Side-chain preferences of an antibody Fv directed at a heavy-metal-associated domain

A lone cysteine, set between an aspartate and the start of a helix, marks the site studied here on a heavy-metal-associated domain-containing protein from Comamonadaceae. All structures and binding outcomes below are computed predictions, not measurements.

Target sequence: MSTTKTLYQIDNMDCSSEEAQIRGRLGKLTGVRDLSFDLKQRKLTVEHDVDALAAIEAALREIGMNAKRT

Starting Fv: VH: QVQLVESGGGLVKPGGSLRLSCAASGFTFSDHKMNWVRQAPGKGLEWVGRILSGSHGYTTDHAAPVKGRFAISRDDSENTLYLQMNSLKTEDTAVYYCTTKYFRDDGPTILVSFVWGQGTMVTVSS VL: DIQMTQSPSSLSASVGDRVTITCRAGQSVGYTLNWYQQKPGKAPKLLIYAASRLQSGVPSRFSGSGSGTDFTLTISSLQREDFATYYCQQYNRRWSFGGGTKVEIK

Numbering is sequential along each chain and follows no antibody scheme. Binder residues are marked heavy or light; all others belong to the target. Each candidate derives from the running best, initially the starting Fv.

1. Should light p.Gly30Glu be adopted, the target is predicted to be held more tightly. The CDR-L1 glycine only grazes Asn66, whereas glutamate packs against it, so the benefit may come from added reach. Heavy Leu52 and Ser53 also meet Cys15. The mutation is retained.

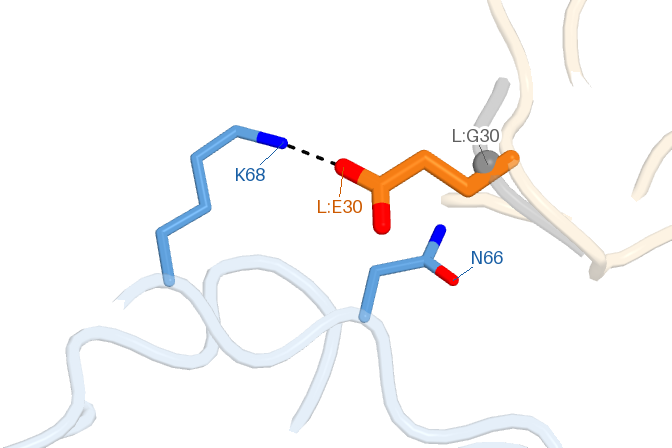
Light p.Gly30Glu near Asn66 and Lys68, with the old side chain gray, the new orange and target residues blue. Dashes in these pictures mark polar contacts in a single prediction; a bond that most other predictions lack is treated as absent in the text.

2. Heavy p.Pro108Val: predicted binding deteriorates versus the running best. Either residue merely brushes Lys28, but neighbouring heavy Gly107 loses its backbone hydrogen bond to that lysine. Proline, which probably shapes this stretch of CDR-H3, stays.

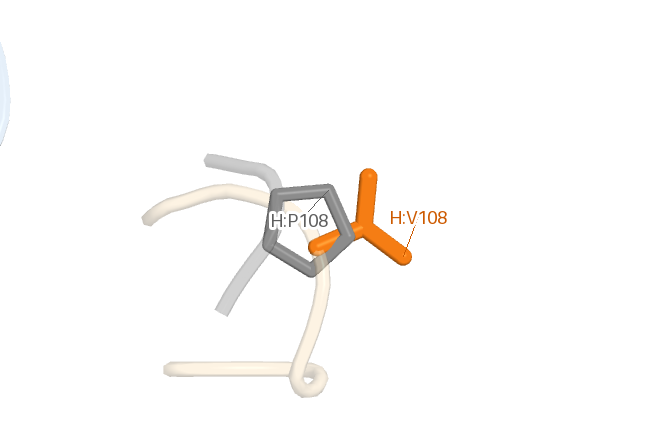
Heavy p.Pro108Val, with no target residue near enough to draw.

3. Carrying heavy p.Lys33His, the binder is expected to bind far less readily. The CDR-H1 lysine packs against Asp14 and Cys15 and forms salt bridges with Asp14 and Glu18. Histidine yields no reliable model of the complex, plausibly because it is shorter and mostly uncharged. Lysine is kept.

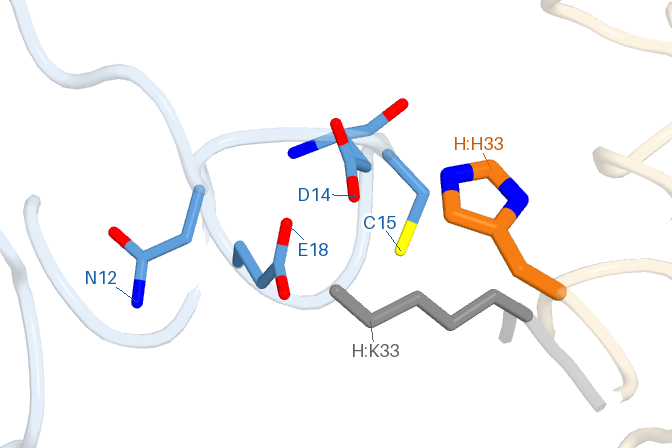
Heavy p.Lys33His beside Asn12, Asp14, Cys15 and Glu18.

4. Should heavy p.Lys33Pro/light p.Tyr49Phe be adopted, the predicted hold is far weaker. No dependable binding geometry emerges. Proline cannot reproduce the lysine's salt bridges, while the framework tyrosine only skims Glu62. The heavy mutation is thus the likelier cause, although it is not isolated, and both are discarded.

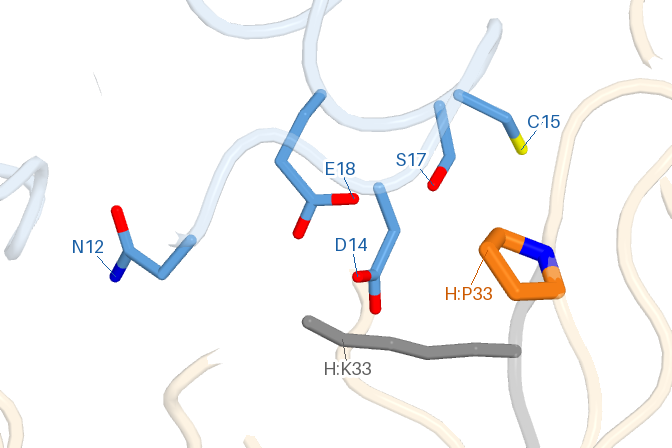
Heavy p.Lys33Pro beside Asp14, Cys15, Ser17 and Glu18.

5. Light p.Tyr91Phe: modelled binding improves over the running best. The CDR-L3 tyrosine scarcely reaches Asn12 and Gly64; phenylalanine rests on Gly64, and light Tyr49 gains packing and a hydrogen bond with Ile63. Losing the hydroxyl may let the ring settle against the glycine backbone. The mutation is carried forward.

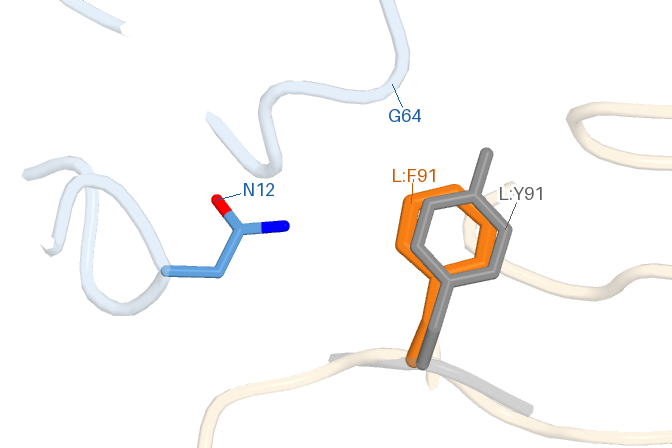
Light p.Tyr91Phe near Asn12 and Gly64.

6. With heavy p.His56Ser, the binder is predicted to bind about as before. The CDR-H2 histidine packs against Asp14 and Leu39 and hydrogen-bonds to their backbones; serine instead engages Cys15 and the Ser16 backbone. CDR-H3 gains contacts with Arg25 and Ile63 as CDR-H1 loses some with Ser17, apparently an even trade. The running best stands.

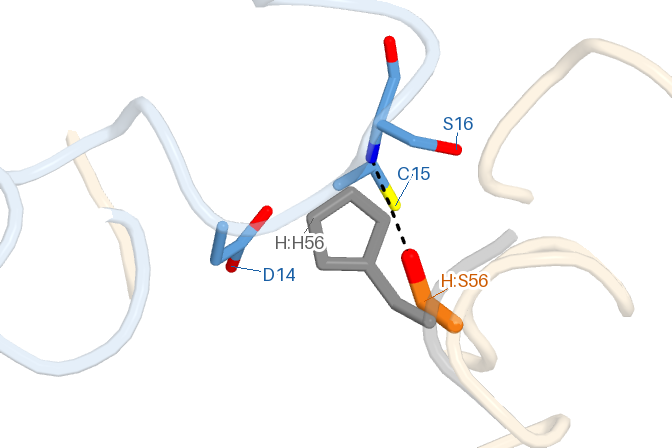
Heavy p.His56Ser near Asp14, Cys15 and Ser16, with the old binder laid onto the new pose.

7. Should heavy p.Ile110Ala be adopted, the target is expected to be held far more weakly. This CDR-H3 isoleucine lies across Gly24, Arg25, Lys28 and Ile63, spanning two helices. Alanine offers only a backbone hydrogen bond to Glu62, suggesting that this surface needs nonpolar bulk. Isoleucine remains.

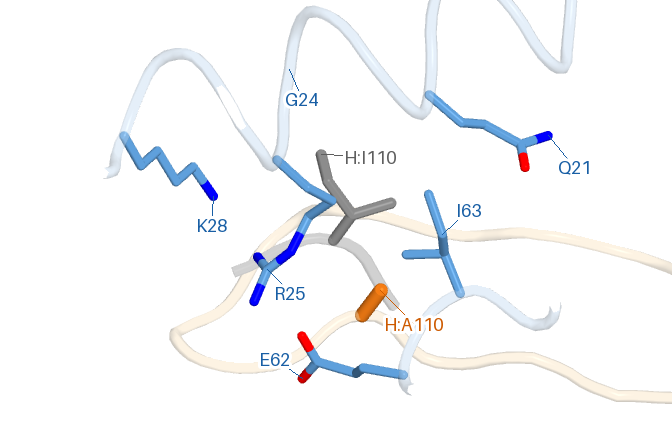
Heavy p.Ile110Ala among Gly24, Arg25, Lys28, Glu62 and Ile63.

8. Light p.Tyr49Ser/p.Phe91Met: computed binding falls below the running best. Serine gives up the tyrosine's packing and hydrogen bond with Ile63, and methionine leaves Gly64 for a glancing contact with Asn12. Either missing ring could be responsible, and neither mutation is kept.

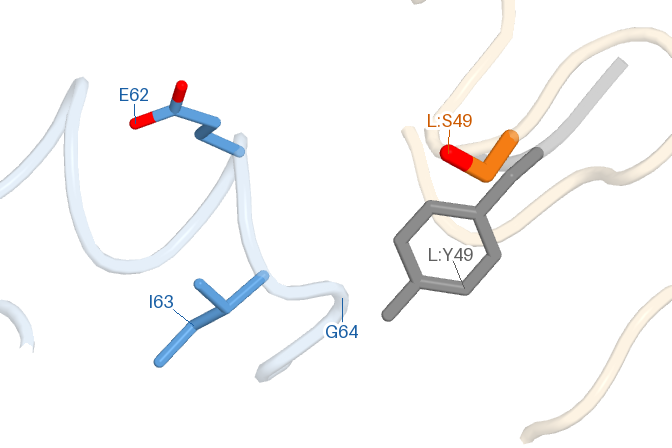
Light p.Tyr49Ser near Glu62, Ile63 and Gly64.

9. Bearing heavy p.His56Ser/light p.Arg53Thr, the binder is modelled to bind much as before. Serine again trades Asp14 and Leu39 for Cys15 and Ser16, while threonine forfeits the CDR-L2 salt bridge to Glu62. A new bridge from heavy Arg50 to Asp14 may compensate. The pair is set aside.

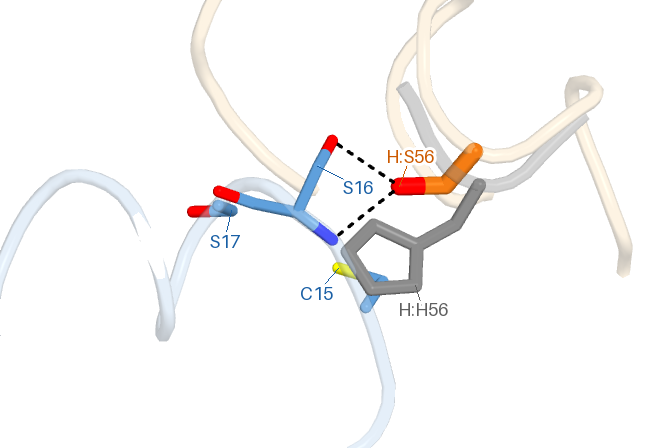
Heavy p.His56Ser near Cys15, Ser16 and Ser17, with the old binder superposed on the new pose.

10. Should heavy p.Lys33Tyr be adopted, the modelled grip is far weaker. Tyrosine preserves packing against Asp14 and Cys15, but loses the salt bridges to Asp14 and Glu18 and a hydrogen bond to the Asn12 backbone. Packing alone seems insufficient at this acidic patch, and lysine stays.

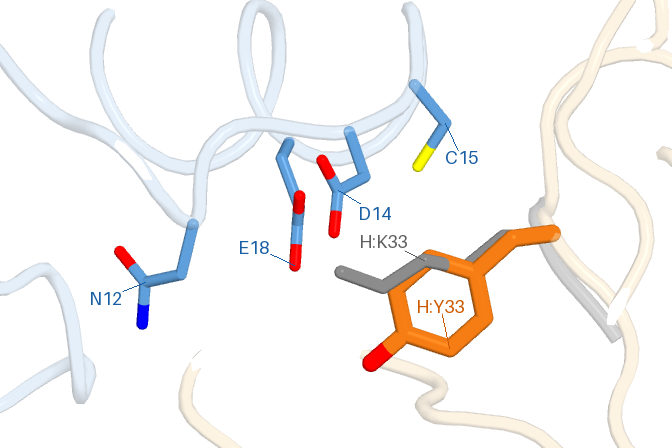
Heavy p.Lys33Tyr beside Asn12, Asp14, Cys15 and Glu18.

11. Heavy p.Asp105Glu: predicted binding declines from the running best. Despite its identical charge, glutamate drops the CDR-H3 salt bridge to Lys28, and hydrogen bonds from heavy Lys101 to Gln21 and heavy Thr109 to Arg25 vanish. The extra methylene may disturb the loop's fit. Aspartate is retained.

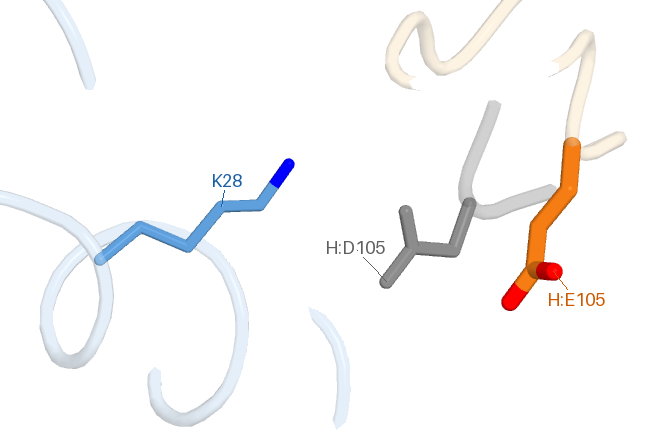
Heavy p.Asp105Glu near Lys28.

12. With heavy p.Tyr102Thr, the binder is expected to bind more readily. Neither residue at this CDR-H3 position touches the target consistently, so the contacts do not explain the gain. This candidate becomes the running best.

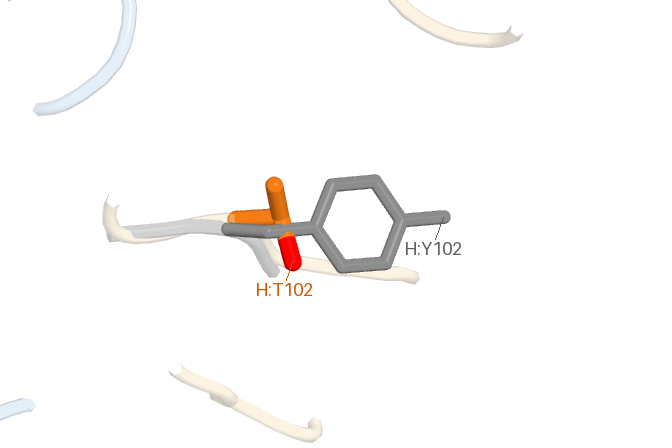
Heavy p.Tyr102Thr, with no target residue close enough to show.

13. Should heavy p.Leu52Asn be adopted, the target is predicted to be held more weakly. In CDR-H2, packing against Asp14 gives way to a hydrogen bond with its backbone, and heavy Ser53 leaves Cys15. Leucine may usefully shield the nearby salt bridges from water, and it stays.

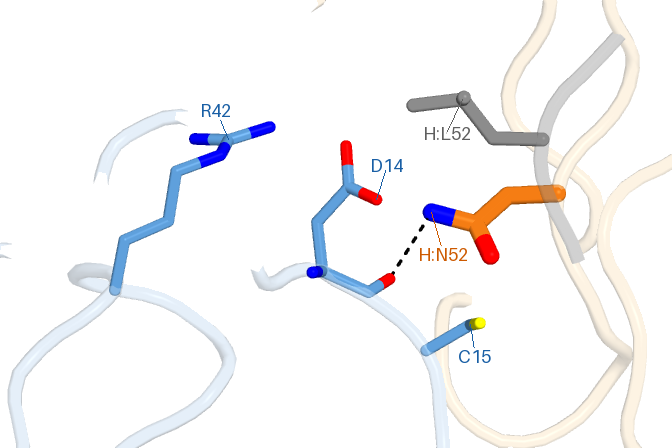
Heavy p.Leu52Asn near Asp14, Cys15 and Arg42.

14. Light p.Val29Ala/p.Tyr49Glu: computed binding deteriorates sharply versus the running best. Light position 29 grazes Asn66 either way. Light Tyr49 by now only skims Glu62, and glutamate lies loosely by Glu62, Ile63 and Gly64. These contacts explain little, though repulsion from Glu62 or poorer support of CDR-L1 is conceivable. Both mutations are dropped.

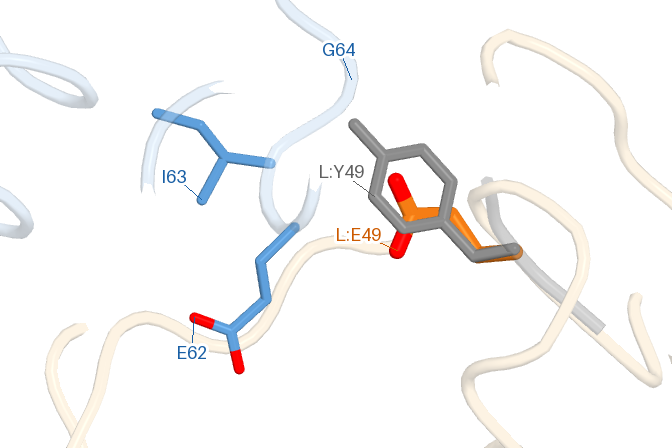
Light p.Tyr49Glu near Glu62, Ile63 and Gly64.

15. Carrying heavy p.Ser55Gly, the binder is predicted to bind roughly as before. The serine's hydrogen bond to the Ser16 backbone disappears, as does that from heavy His56 to Leu39, while heavy Leu52 regains Cys15. These bonds appear dispensable or readily offset. The running best is unchanged.

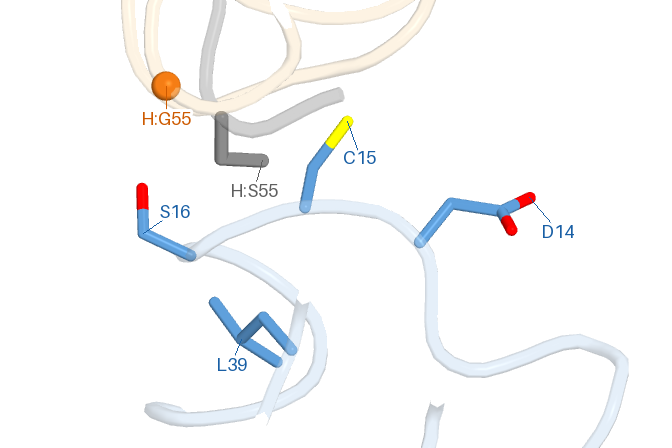
Heavy p.Ser55Gly near Asp14, Cys15, Ser16 and Leu39.

16. Should heavy p.His56Ser/light p.Tyr49Lys be adopted, the predicted hold is tighter. Serine keeps the hydrogen bond to the Asp14 backbone but releases Met13 and Leu39, and lysine makes no lasting contact where tyrosine brushed Glu62. Elsewhere, heavy Leu52 meets Cys15 and light Arg93 meets Arg42. Serine alone made little difference earlier, hinting that positive charge near Glu62 helps, but the background has changed and neither mutation can claim the gain. Both are kept.

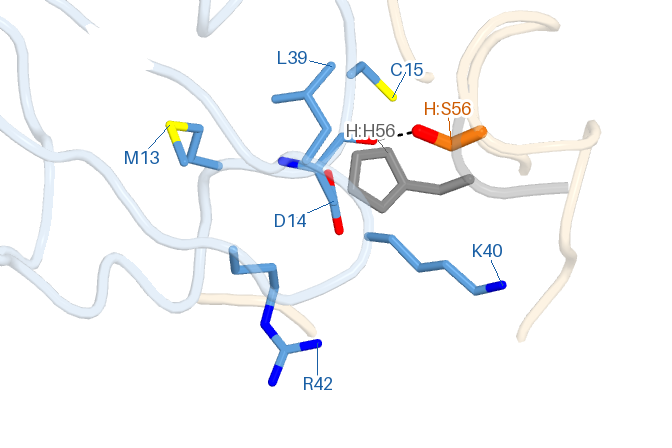
Heavy p.His56Ser near Met13, Asp14, Cys15, Leu39 and Arg42.

The best design overall combines heavy p.His56Ser/p.Tyr102Thr with light p.Gly30Glu/p.Tyr49Lys/p.Tyr91Phe. Its interface is modelled with confidence, and it is predicted to bind far better than the starting Fv.

Final Fv: VH: QVQLVESGGGLVKPGGSLRLSCAASGFTFSDHKMNWVRQAPGKGLEWVGRILSGSSGYTTDHAAPVKGRFAISRDDSENTLYLQMNSLKTEDTAVYYCTTKTFRDDGPTILVSFVWGQGTMVTVSS VL: DIQMTQSPSSLSASVGDRVTITCRAGQSVEYTLNWYQQKPGKAPKLLIKAASRLQSGVPSRFSGSGSGTDFTLTISSLQREDFATYYCQQFNRRWSFGGGTKVEIK

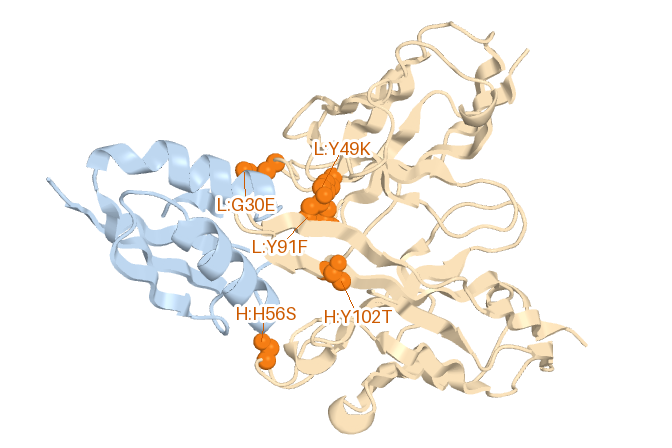
The final complex, with the target pale blue, the binder pale orange and side chains that differ from the start as orange spheres.

Above all, the predictions favor two anchors: lysine at heavy 33, paired with Asp14 and Glu18, and a bulky nonpolar residue such as isoleucine at heavy 110, spanning the helices. Around them, they prefer leucine at heavy 52 over Asp14, the short acid aspartate at heavy 105 facing Lys28, and proline at heavy 108. Threonine at heavy 102 is favored for reasons the contacts leave open, while heavy 55 and 56 tolerate smaller residues.

On the light chain, the predictions favor side chains that pack against the loop from Gly64 to Asn66, namely phenylalanine at 91 and glutamate at 30. Lysine looks preferable to glutamate at light 49, although each appears only alongside another mutation. The changes to avoid are removing the charge at heavy 33, shrinking heavy 110, making heavy 52 polar, lengthening the acid at heavy 105 and replacing the proline in CDR-H3.